The target, an RNase H type-1 domain from the putative ribonuclease H protein At1g65750 of Arabidopsis thaliana, has this sequence: CVGWVKVNTDGASRGNPGLASAGGVLRDCTGAWCGGFSLNIGRCSAPQAELWGVYYGLYFAWEKKVPRVELEVDSEVIVGFLKTGISDSHPLSFLVRLCHGFLQKDWLVRIVHVYREANRLADGLANYAFS

The starting binder is an antibody Fv: VH: QVQLVQSGAEVKKPGASVKVSCKASGYTFDNDYLHWVRQAPGQGLEWMGRIMTFGDFAKYAPRLQDRVTMTRDTSTSTVYMELSSLRSEDTAVYYCARTPPNDDDGLLYWGQGTTVTVSS VL: DVVMTQSPLSLPVTLGQPASISCKSSQSLVYDDGDTFLNWFQQRPGQSPRRLIYEASNRDSGVPDRFSGSGSGTDFTLKISRVEAEDVGVYYCMQSFSTRLTFGQGTRLEIK

Predicted structure:
């Protein structure tokens, strides 16, 4: 894991759509804390909230000059959209394209599905934004 | 278990284009980078560029960026390298190579190579 | 681009004797956290390159322990403690510090 930073992200909403938030945590390969975020995103659907979490996770990693990022997300559907894309007419297409803009930058990115148990801190940070 | 199998040798005339394929087998084609490296007869290794296997995003060596295009086809787990406006100096063995997903992005897995000969 | 310079370019060695190959980079390959982005490759005649060493000093699986890598910053060394006949080939260093990879010129190892 030398040179890789793990970025765990999640989104939460109260309803689908509903009041929404995003959270994330960045850790180096030793597990040391490198940063985190907890944001209110207004009203959106649950998948939109998750994609905003991904966007800000990538944004903060890029701002920290991280050369190699492993993005970890607990939604297989979101991972699928990021890896294969979606049609331009899909409601999420704009957010997926924003995230793809980060994938094109001068760094290495891997995108991994993780189970909810492995993503608990990001989930907690997303829910913290509601308070 | 990870294998990179390349298309067969090609003979081309100056000015033509060549498209070399690299088919990956194994289970991780959707989360890594594939690189192309060429080697002219009796010469060293020259990095040509790389492509992300889960998006159509490539970066190229500056010397070649005007003539090289890399693409991928996820349905067949295949990466392509196309080099246009061929010259005799492009005669080389062309290798695809894979960056491992964990500690180091060094080129751990290599294809068998594809000989491209450009002659008039 | 990061320039990688190897020496010697030709290395005749007697069987059973040690060999040493130097690689110098035009800039540091070490990040602040100590990670080192240097790799060593062997290319036997007629074959694809094979990675031997990653992160300057770690042997890949299946690489004999007579191969060792060392160095830091801009100066790196590949050593073979006892050269065997199957070690004939060309050895390359490569930096992966930049996403634009660059190789040294190669060192041809031959048996005297």
């Amino acid at each position: 894991c030398v040179g890789w930073v793990k970025v765990n992200t999640d989104g939460a909403s109260r309803g689908n759509p509903g009041l929404a938030s995003a959270g994330g945590v960045l850790r180096d390969c030793t597990g040391a804390w490198c940063g985190g975020f907890s944001l209110n995103i207004g009203r959106c659907s649950a998948p939109q909230a998750e994609l905003w979490g991904v966007y800000y996770g990538l944004y903060f990693a890029w701002e920290k000059k991280v050369p190699r990022v492993e993005l970890e997300v607990d939604s297989e559907v979101i991972v699928g959209f990021l890896k294969t894309g979606i049609s331009d007419s899909h409601p999420l297409s704009f957010l997926v394209r924003l995230c793809h803009g980060f994938l094109q930058k001068d760094w290495l990115v891997r995108i991994v599905h993780v189970y909810r148990e492995a993503n608990r801190l990001a989930d907690g940070l997303a829910n913290y934004a509601f308070s | 278990q990870v294998q990179l199998v390349q298309s067969g040798a090609e003979v081309k005339k100056p000015g033509a284009s060549v498209k070399v394929s690299c088919k990956a087998s194994g289970y991780t084609f959707d989360n890594d980078y594939l690189h192309w490296v060429r080697q002219a007869p009796g010469q060293g290794l020259e990095w040509m560029g790389r492509i992300m296997t889960f998006g159509d995003f490539a970066k190229y060596a500056p010397r070649l960026q005007d003539r090289v295009t890399m693409t991928r086809d996820t349905s067949t787990s295949t990466v392509y390298m196309e080099l246009s406006s061929l010259r005799s100096e492009d005669t080389a063995v062309y290798y695809c190579a894979r960056t491992p997903p964990n500690d180091d992005d060094g080129l751990l897995y290599w294809g068998q190579g594809t000989t491209v000969t450009v002659s008039s | 681009d990061v320039v990688m310079t190897q020496s010697p370019l030709s290395l005749p060695v007697t069987l059973g004797q040690p060999a040493s190959i130097s690689c110098k980079s035009s800039q540091s390959l070490v990040y602040d956290d100590g990670d080192t982005f240097l790799n060593w490759f062997q290319q036997r005649p007629g074959q694809s390159p094979r990675r031997l060493i990653y992160e300057a000093s770690n042997r890949d699986s299946g690489v004999p322990d007579r191969f060792s890598g060392s160095g830091s910053g801009t100066d790196f060394t590949l050593k073979i403690s006892r050269v065997e006949a199957e070690d004939v080939g060309v050895y390359y260093c490569m930096q992966s510090f930049s996403t634009r990879l660059t190789f040294g010129q190669g060192t041809r190892l031959e048996i005297k």

The site runs from the target's N-terminal Val2 and Gly3, across Pro67 and Arg68, along the stretch from Asp106 to Ile111, to a helical patch at Lys83, His100 and Leu103. Every structure and outcome here is computed, with variants judged on their predicted interfaces and no affinity measured. Residues are numbered sequentially along each chain, without an antibody numbering scheme. Each variant is made from, and compared with, the best design so far, called the template.

What happens when light-chain D32F, D33N and S96D come together? Predicted affinity rises slightly, and this variant becomes the template. In CDR-L3, Asp96 keeps the serine's backbone hydrogen bond to target Arg68 and adds a salt bridge. Positions 32 and 33 in CDR-L1 make no stable contact before or after, so the charge pair is a plausible cause, though it is not tested alone.

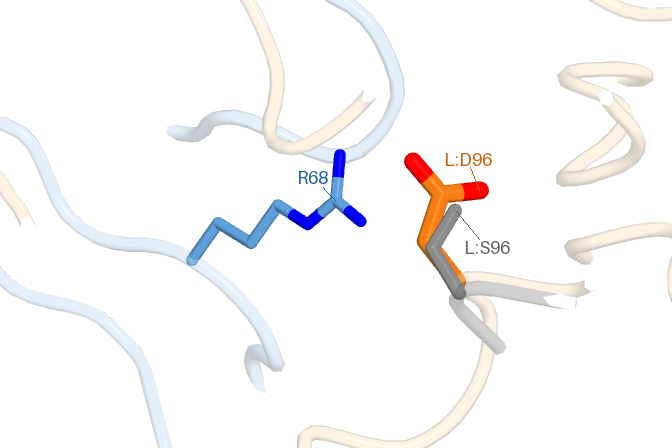
Light-chain S96D is shown with target Arg68, the old side chain in gray, the new in orange and the target in blue. Each close-up shows one of several predicted models, with close polar atoms joined by dashes; a bond that most other predictions lack is treated as absent in the text.

How does light-chain T36K fare in CDR-L1? Its predicted effect is negative. The threonine only grazes target Val2, and the lysine variant cannot be placed reliably on the target, so contacts leave the loss unexplained.

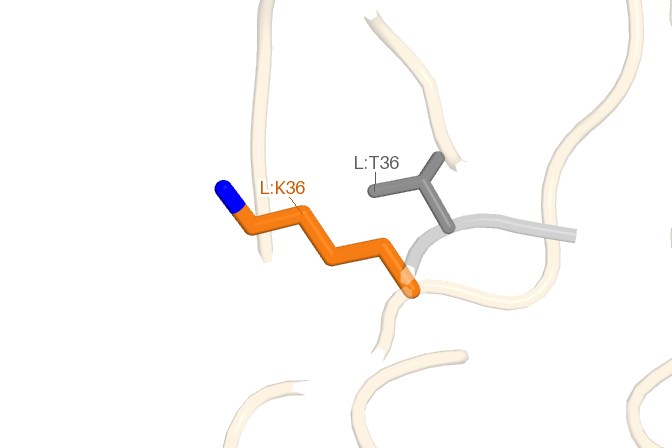
Light-chain T36K is shown, with no target residue near enough to draw.

What about heavy-chain N31D and D104P with light-chain D35N? Predicted affinity holds about level, and the template stays. Heavy-chain residue 31 loses its hydrogen bond to the backbone of target Ile111, light-chain residue 35 loses its bond to target Gly3, and the proline gives up packing against target Val2. New bonds from heavy-chain Lys59 and Asp103 to the target's backbone may compensate.

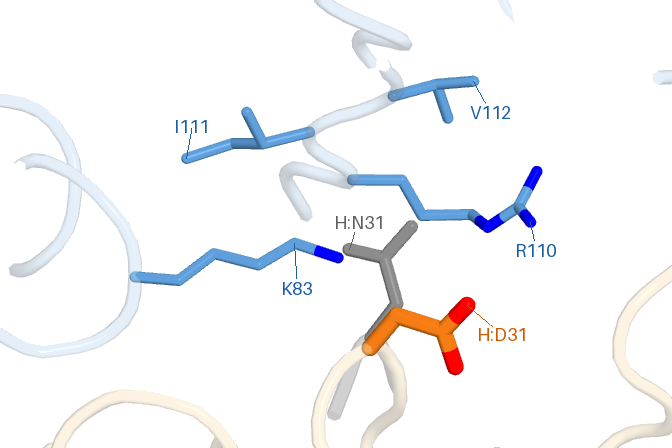
Heavy-chain N31D appears with target Lys83, Arg110 and Ile111.

And if heavy-chain N31D is joined instead by heavy-chain N102D and light-chain F37Y? Predicted affinity falls sharply. In the template, heavy-chain Asn31 bonds to target Ile111, heavy-chain Asn102 brushes target Arg110, and light-chain Phe37 rests against target Val2, Gly3 and Arg68. With no trustworthy structure for the variant, no single mutation can be blamed.

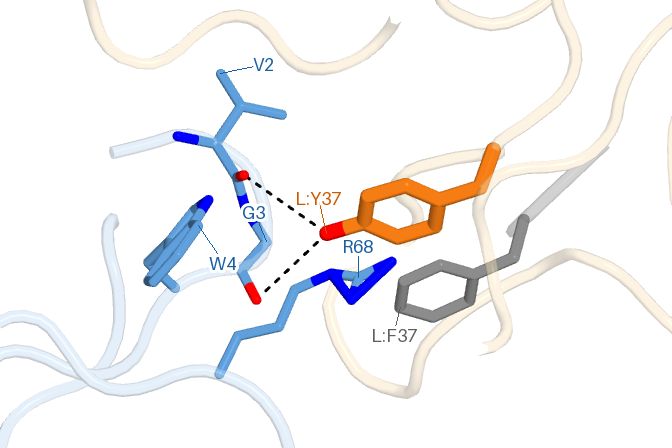
Light-chain F37Y appears with target Val2, Gly3, Trp4 and Arg68.

What does heavy-chain F54V do in CDR-H2? It makes little predicted difference. Phenylalanine lies against target Lys83 and Ile111, while the shorter valine keeps only Lys83. The ring's extra reach seems dispensable in this template.

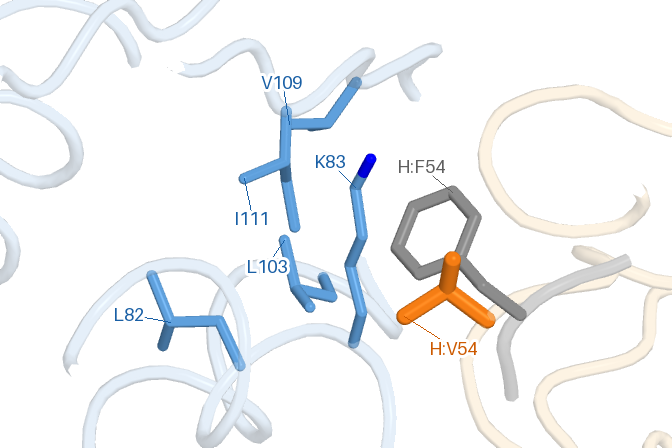
Heavy-chain F54V is drawn among target Lys83, Leu103 and Ile111.

Where does heavy-chain N31D lead when combined with light-chain D35N and F37Y? By the model, the variant is about as likely to bind as the template. The bond to target Ile111 is lost again, but light-chain Tyr37 takes over the bond to the backbone of target Gly3 from light-chain residue 35. Since N31D and F37Y are tolerated together here, N102D becomes a suspect in the earlier sharp fall, although the two variants also differ by D35N.

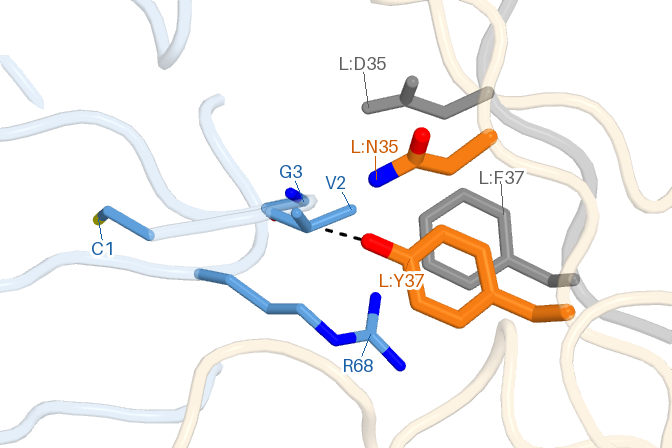
Light-chain F37Y and D35N are shown with target Val2, Gly3 and Arg68.

What follows from light-chain Y31P and F37M? The model finds this variant less likely to bind and gives it no dependable placement. Both mutations remove CDR-L1 rings, Tyr31 from against target Pro67 and Phe37 from against target Val2, Gly3 and Arg68. Flat rings pack well with proline and arginine, so losing both may be the cost, though the new proline could also distort the loop.

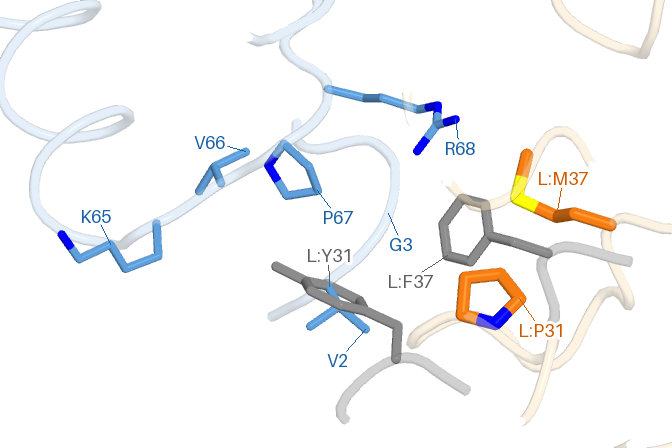
Light-chain Y31P and F37M appear with target Val2, Gly3, Pro67 and Arg68.

How do heavy-chain N102W and D105R work with light-chain E55V? The predicted effect is negative, and the binding geometry is uncertain. In the template, heavy-chain Asn102 skims target Arg110, light-chain Glu55 meets target Val2, and heavy-chain Asp105 lies against target Arg68 and Leu108. An arginine replacing that aspartate could repel Arg68, but the other mutations may contribute.

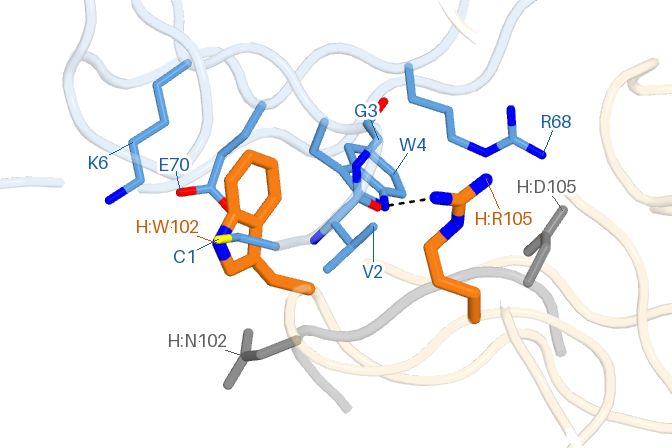
Heavy-chain N102W and D105R are drawn with target residues including Val2, Trp4, Arg68 and Glu70.

What of light-chain E55W alone, in CDR-L2? Predicted affinity scarcely moves. Tryptophan leans on target Val2 just as glutamate does, which suggests that this contact needs no negative charge and gains little from bulk.

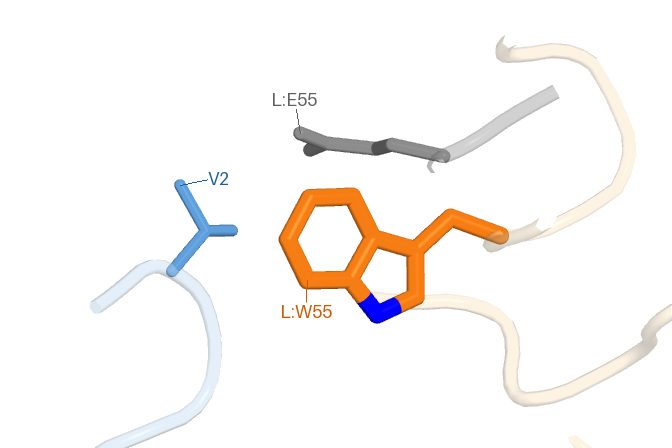
Light-chain E55W is shown beside target Val2.

What comes of heavy-chain D105F with light-chain D96E? The predicted effect is roughly neutral. Heavy-chain Phe105 stays against target Arg68 and trades target Leu108 for Val2. Light-chain Glu96 loses the backbone hydrogen bond but keeps the salt bridge to Arg68, so either acid seems able to supply the charge.

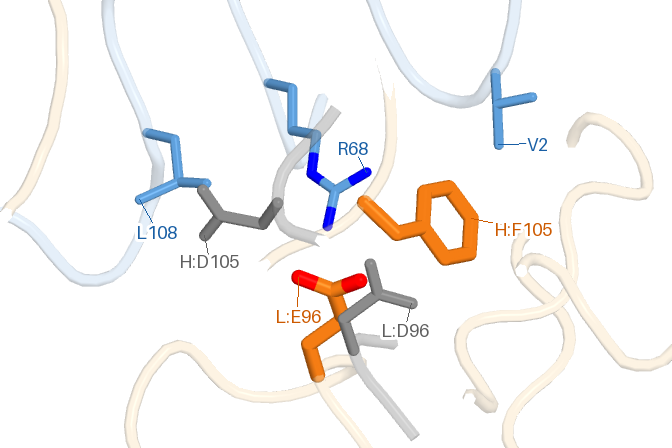
Heavy-chain D105F and light-chain D96E appear with target Val2, Arg68 and Leu108.

How does the design respond to heavy-chain Y33F plus light-chain Y31M and F37I? It is far less likely to bind, by the model, and no reliable complex emerges. Heavy-chain Tyr33 in CDR-H1 covers target Leu108 and hydrogen bonds to the backbone of target Val109, a bond that phenylalanine has no hydroxyl to make. The light-chain rings beside target Pro67 and Arg68 go too, so the damage may be shared.

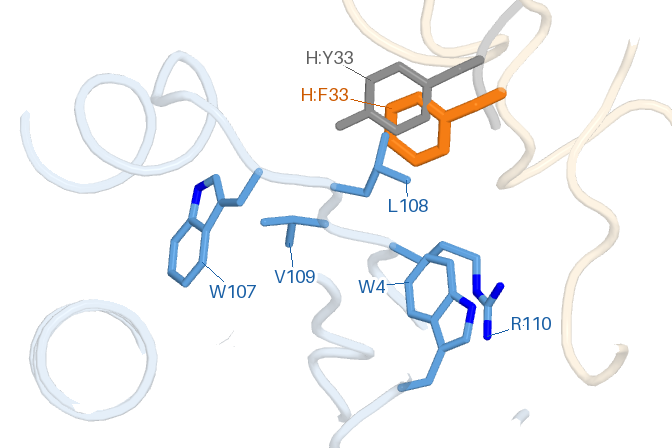
Heavy-chain Y33F is drawn with target Leu108, Val109 and Arg110.

What if heavy-chain F54V and D105M accompany light-chain E55Y? Predicted affinity falls steeply, leaving no credible structure. The replaced residues touch, respectively, target Lys83 and Ile111, Arg68 and Leu108, and Val2. F54V alone is tolerated, as are other mutations at the remaining positions, so the cause may be these particular side chains or their combination. The contacts cannot say which.

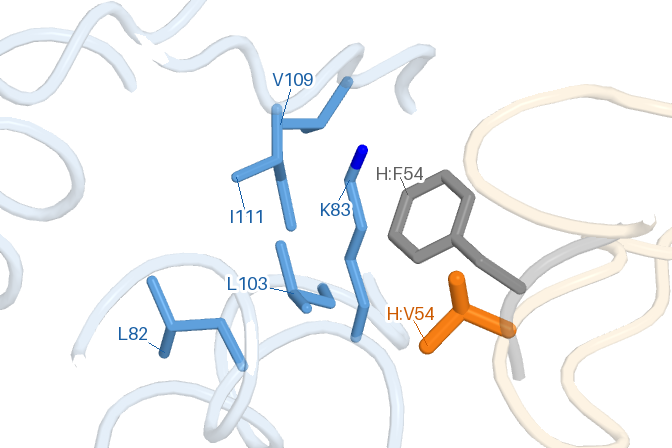
Heavy-chain F54V is shown with target Leu82, Lys83 and Ile111.

What does heavy-chain T99D do in CDR-H3? Predicted affinity rises, and the mutation is carried into the template. Threonine has no lasting contact, whereas aspartate forms a salt bridge with target Arg68. Nearby, the backbone of heavy-chain Pro100 bonds to the same arginine and heavy-chain Pro101 settles against target Leu108. Charge pairing and a better seated loop probably explain the gain.

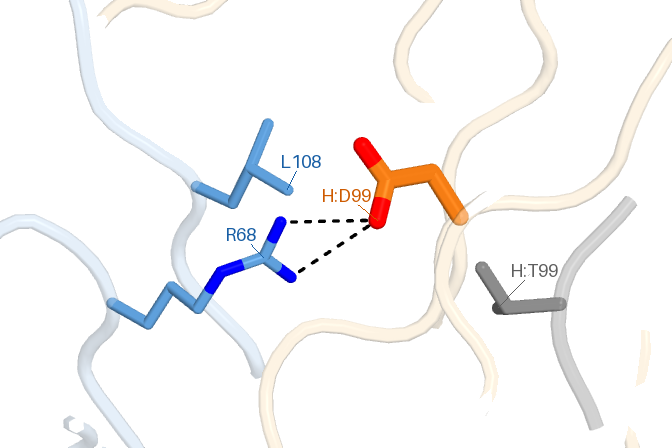
Heavy-chain T99D appears with target Arg68 and Leu108.

And heavy-chain F54W? Predicted affinity is essentially unchanged, so phenylalanine stays. Tryptophan keeps the contacts with target Lys83 and Ile111, reaches target Leu103 and Val109, and bonds to the Val109 backbone. Heavy-chain Phe57 loses Leu103, however, so the larger ring may partly be taking over a neighbour's job.

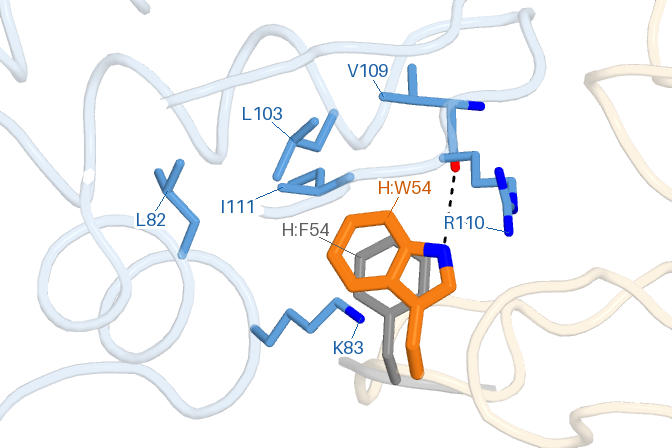
Heavy-chain F54W is drawn among target Lys83, Leu103, Val109 and Ile111.

How do heavy-chain G55L and D104A fare together? Their predicted effect is positive, and both enter the template. In CDR-H2, glycine hardly reaches target Lys83, while leucine packs against it and target His100. In CDR-H3, alanine gives up the aspartate's hydrogen bond and most of its contact with target Val2. Salt bridges form from heavy-chain Asp30 to target Lys83 and from heavy-chain Arg50 to target Asp106, while that of heavy-chain Asp99 disappears. Leucine filling vacant space is a reasonable explanation, but neither mutation is isolated.

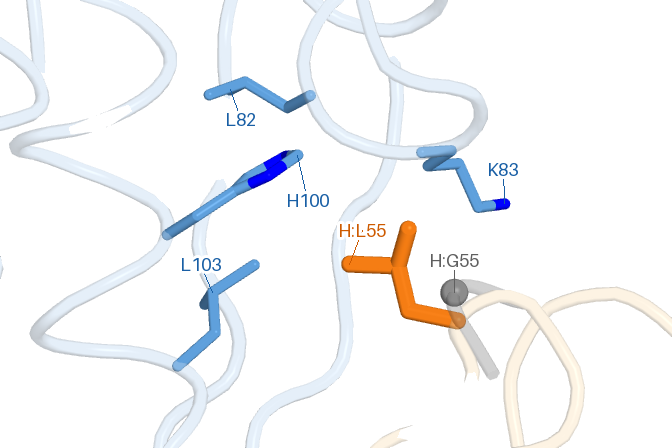
Heavy-chain G55L is shown with target Lys83, His100 and Leu103.

What does heavy-chain N31D do by itself? The variant is less likely to bind, by the model. Asparagine in this CDR-H1 position lies against target Arg110 and bonds to the backbone of target Ile111. Aspartate, lacking the amide's hydrogen bond donor, pairs with target Lys83 instead, while heavy-chain Asp30 loses its own bridge to that lysine. A backbone bond seems to be spent merely to move a salt bridge, a cost that other changes may have masked in the earlier neutral variants.

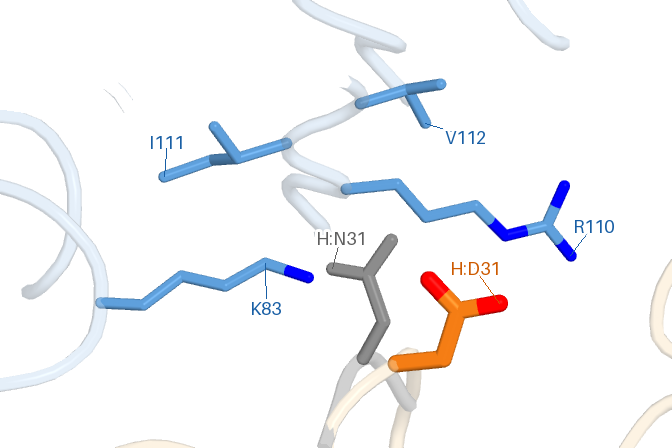
Heavy-chain N31D is drawn with target Lys83, Arg110, Ile111 and Val112.

What results from heavy-chain D56G with light-chain F97L and R100P? Predicted affinity rises greatly, making this the template. In CDR-L3, Leu97 packs against target Pro67, where phenylalanine only brushes Pro67 and Arg68. The other mutated positions have no persistent target contact before or after. So small a contact change hardly explains so large a gain. Glycine and proline may reshape their loops, but the credit cannot be divided.

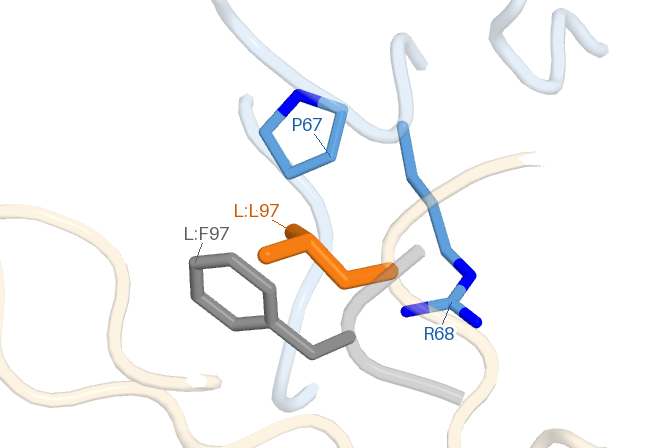
Light-chain F97L appears with target Pro67 and Arg68.

How does heavy-chain L55Y compare? The model rates it about equally likely to bind, and leucine stays. Both side chains touch target Lys83, but tyrosine exchanges target Thr84 and His100 for Leu103, Ile111 and a hydrogen bond to the Val109 backbone. The patch apparently accepts either arrangement.

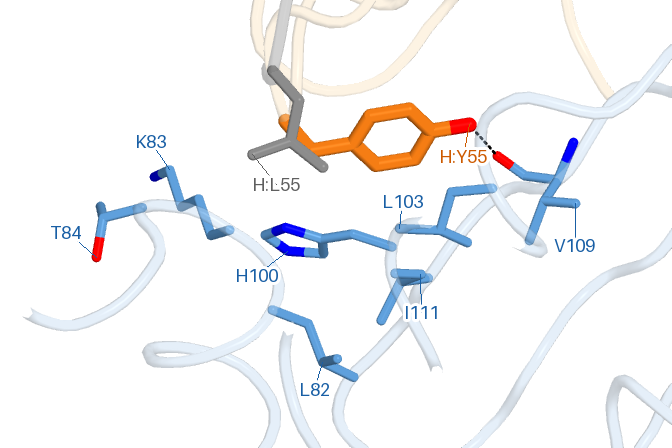
Heavy-chain L55Y is shown among target Lys83, Thr84, His100, Leu103, Val109 and Ile111.

What about heavy-chain F57T with light-chain Y31I and T99G? The predicted effect is close to nil, and the template stands. Heavy-chain Thr57 loses most of the ring's packing with target His100, Leu103 and Gln104. Light-chain Ile31 keeps only Pro67 from the target's Lys64 to Pro67 stretch, and light-chain Gly99 keeps only its backbone bond to target Asp106. New contacts from heavy-chain Met52 and Lys59 may offset these losses.

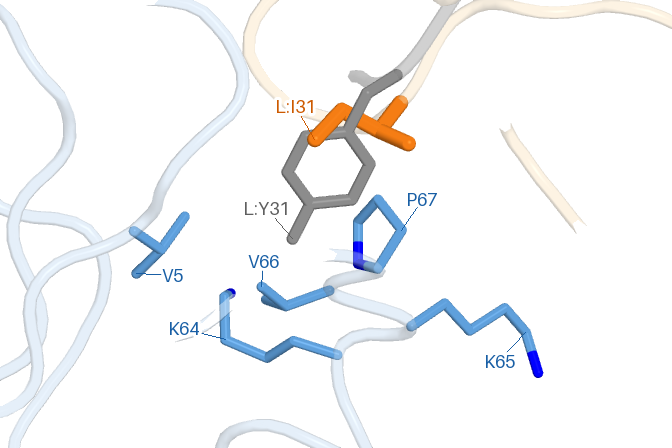
Light-chain Y31I is drawn with target Lys64, Lys65, Val66 and Pro67.

The best design overall carries heavy-chain G55L, D56G, T99D and D104A with light-chain D32F, D33N, S96D, F97L and R100P. Its interface is confidently modelled, and it is predicted to be far more likely to bind than the starting antibody.

Its sequence is: VH: QVQLVQSGAEVKKPGASVKVSCKASGYTFDNDYLHWVRQAPGQGLEWMGRIMTFLGFAKYAPRLQDRVTMTRDTSTSTVYMELSSLRSEDTAVYYCARDPPNDADGLLYWGQGTTVTVSS VL: DVVMTQSPLSLPVTLGQPASISCKSSQSLVYFNGDTFLNWFQQRPGQSPRRLIYEASNRDSGVPDRFSGSGSGTDFTLKISRVEAEDVGVYYCMQDLSTPLTFGQGTRLEIK

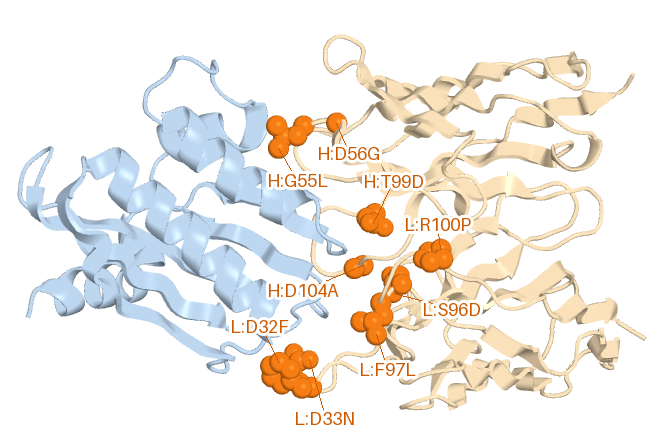
The whole final complex is shown with the target in pale blue, the binder in pale orange and the side chains that differ from the start as orange spheres.

What, then, does this target want from a binder? The predictions favor side chains that hydrogen bond to its strand backbone, as heavy-chain Asn31 and Tyr33 do at target Ile111 and Val109. They favor acids around target Arg68: light-chain Asp96 and heavy-chain Asp105 pair with it in the final model, and heavy-chain Asp99 helps when introduced, though its bridge does not persist. Heavy-chain Asp30 and Arg50 likewise complement target Lys83 and Asp106.

Hydrophobic side chains suit heavy-chain positions 54 and 55, by target Lys83, and light-chain positions 31, 37 and 97, around target Pro67. Several of these accept more than one shape, and larger rings at heavy-chain 54 or 55 bring no predicted gain. The predictions argue against aspartate at heavy-chain 31 and lysine at light-chain 36. Less certainly, because the mutations come in groups, they also disfavor arginine at heavy-chain 105, replacing heavy-chain Asn102, removing the hydroxyl of heavy-chain Tyr33, and losing the rings at light-chain 31 and 37 together. Positions that tolerate change separately may not tolerate it in combination.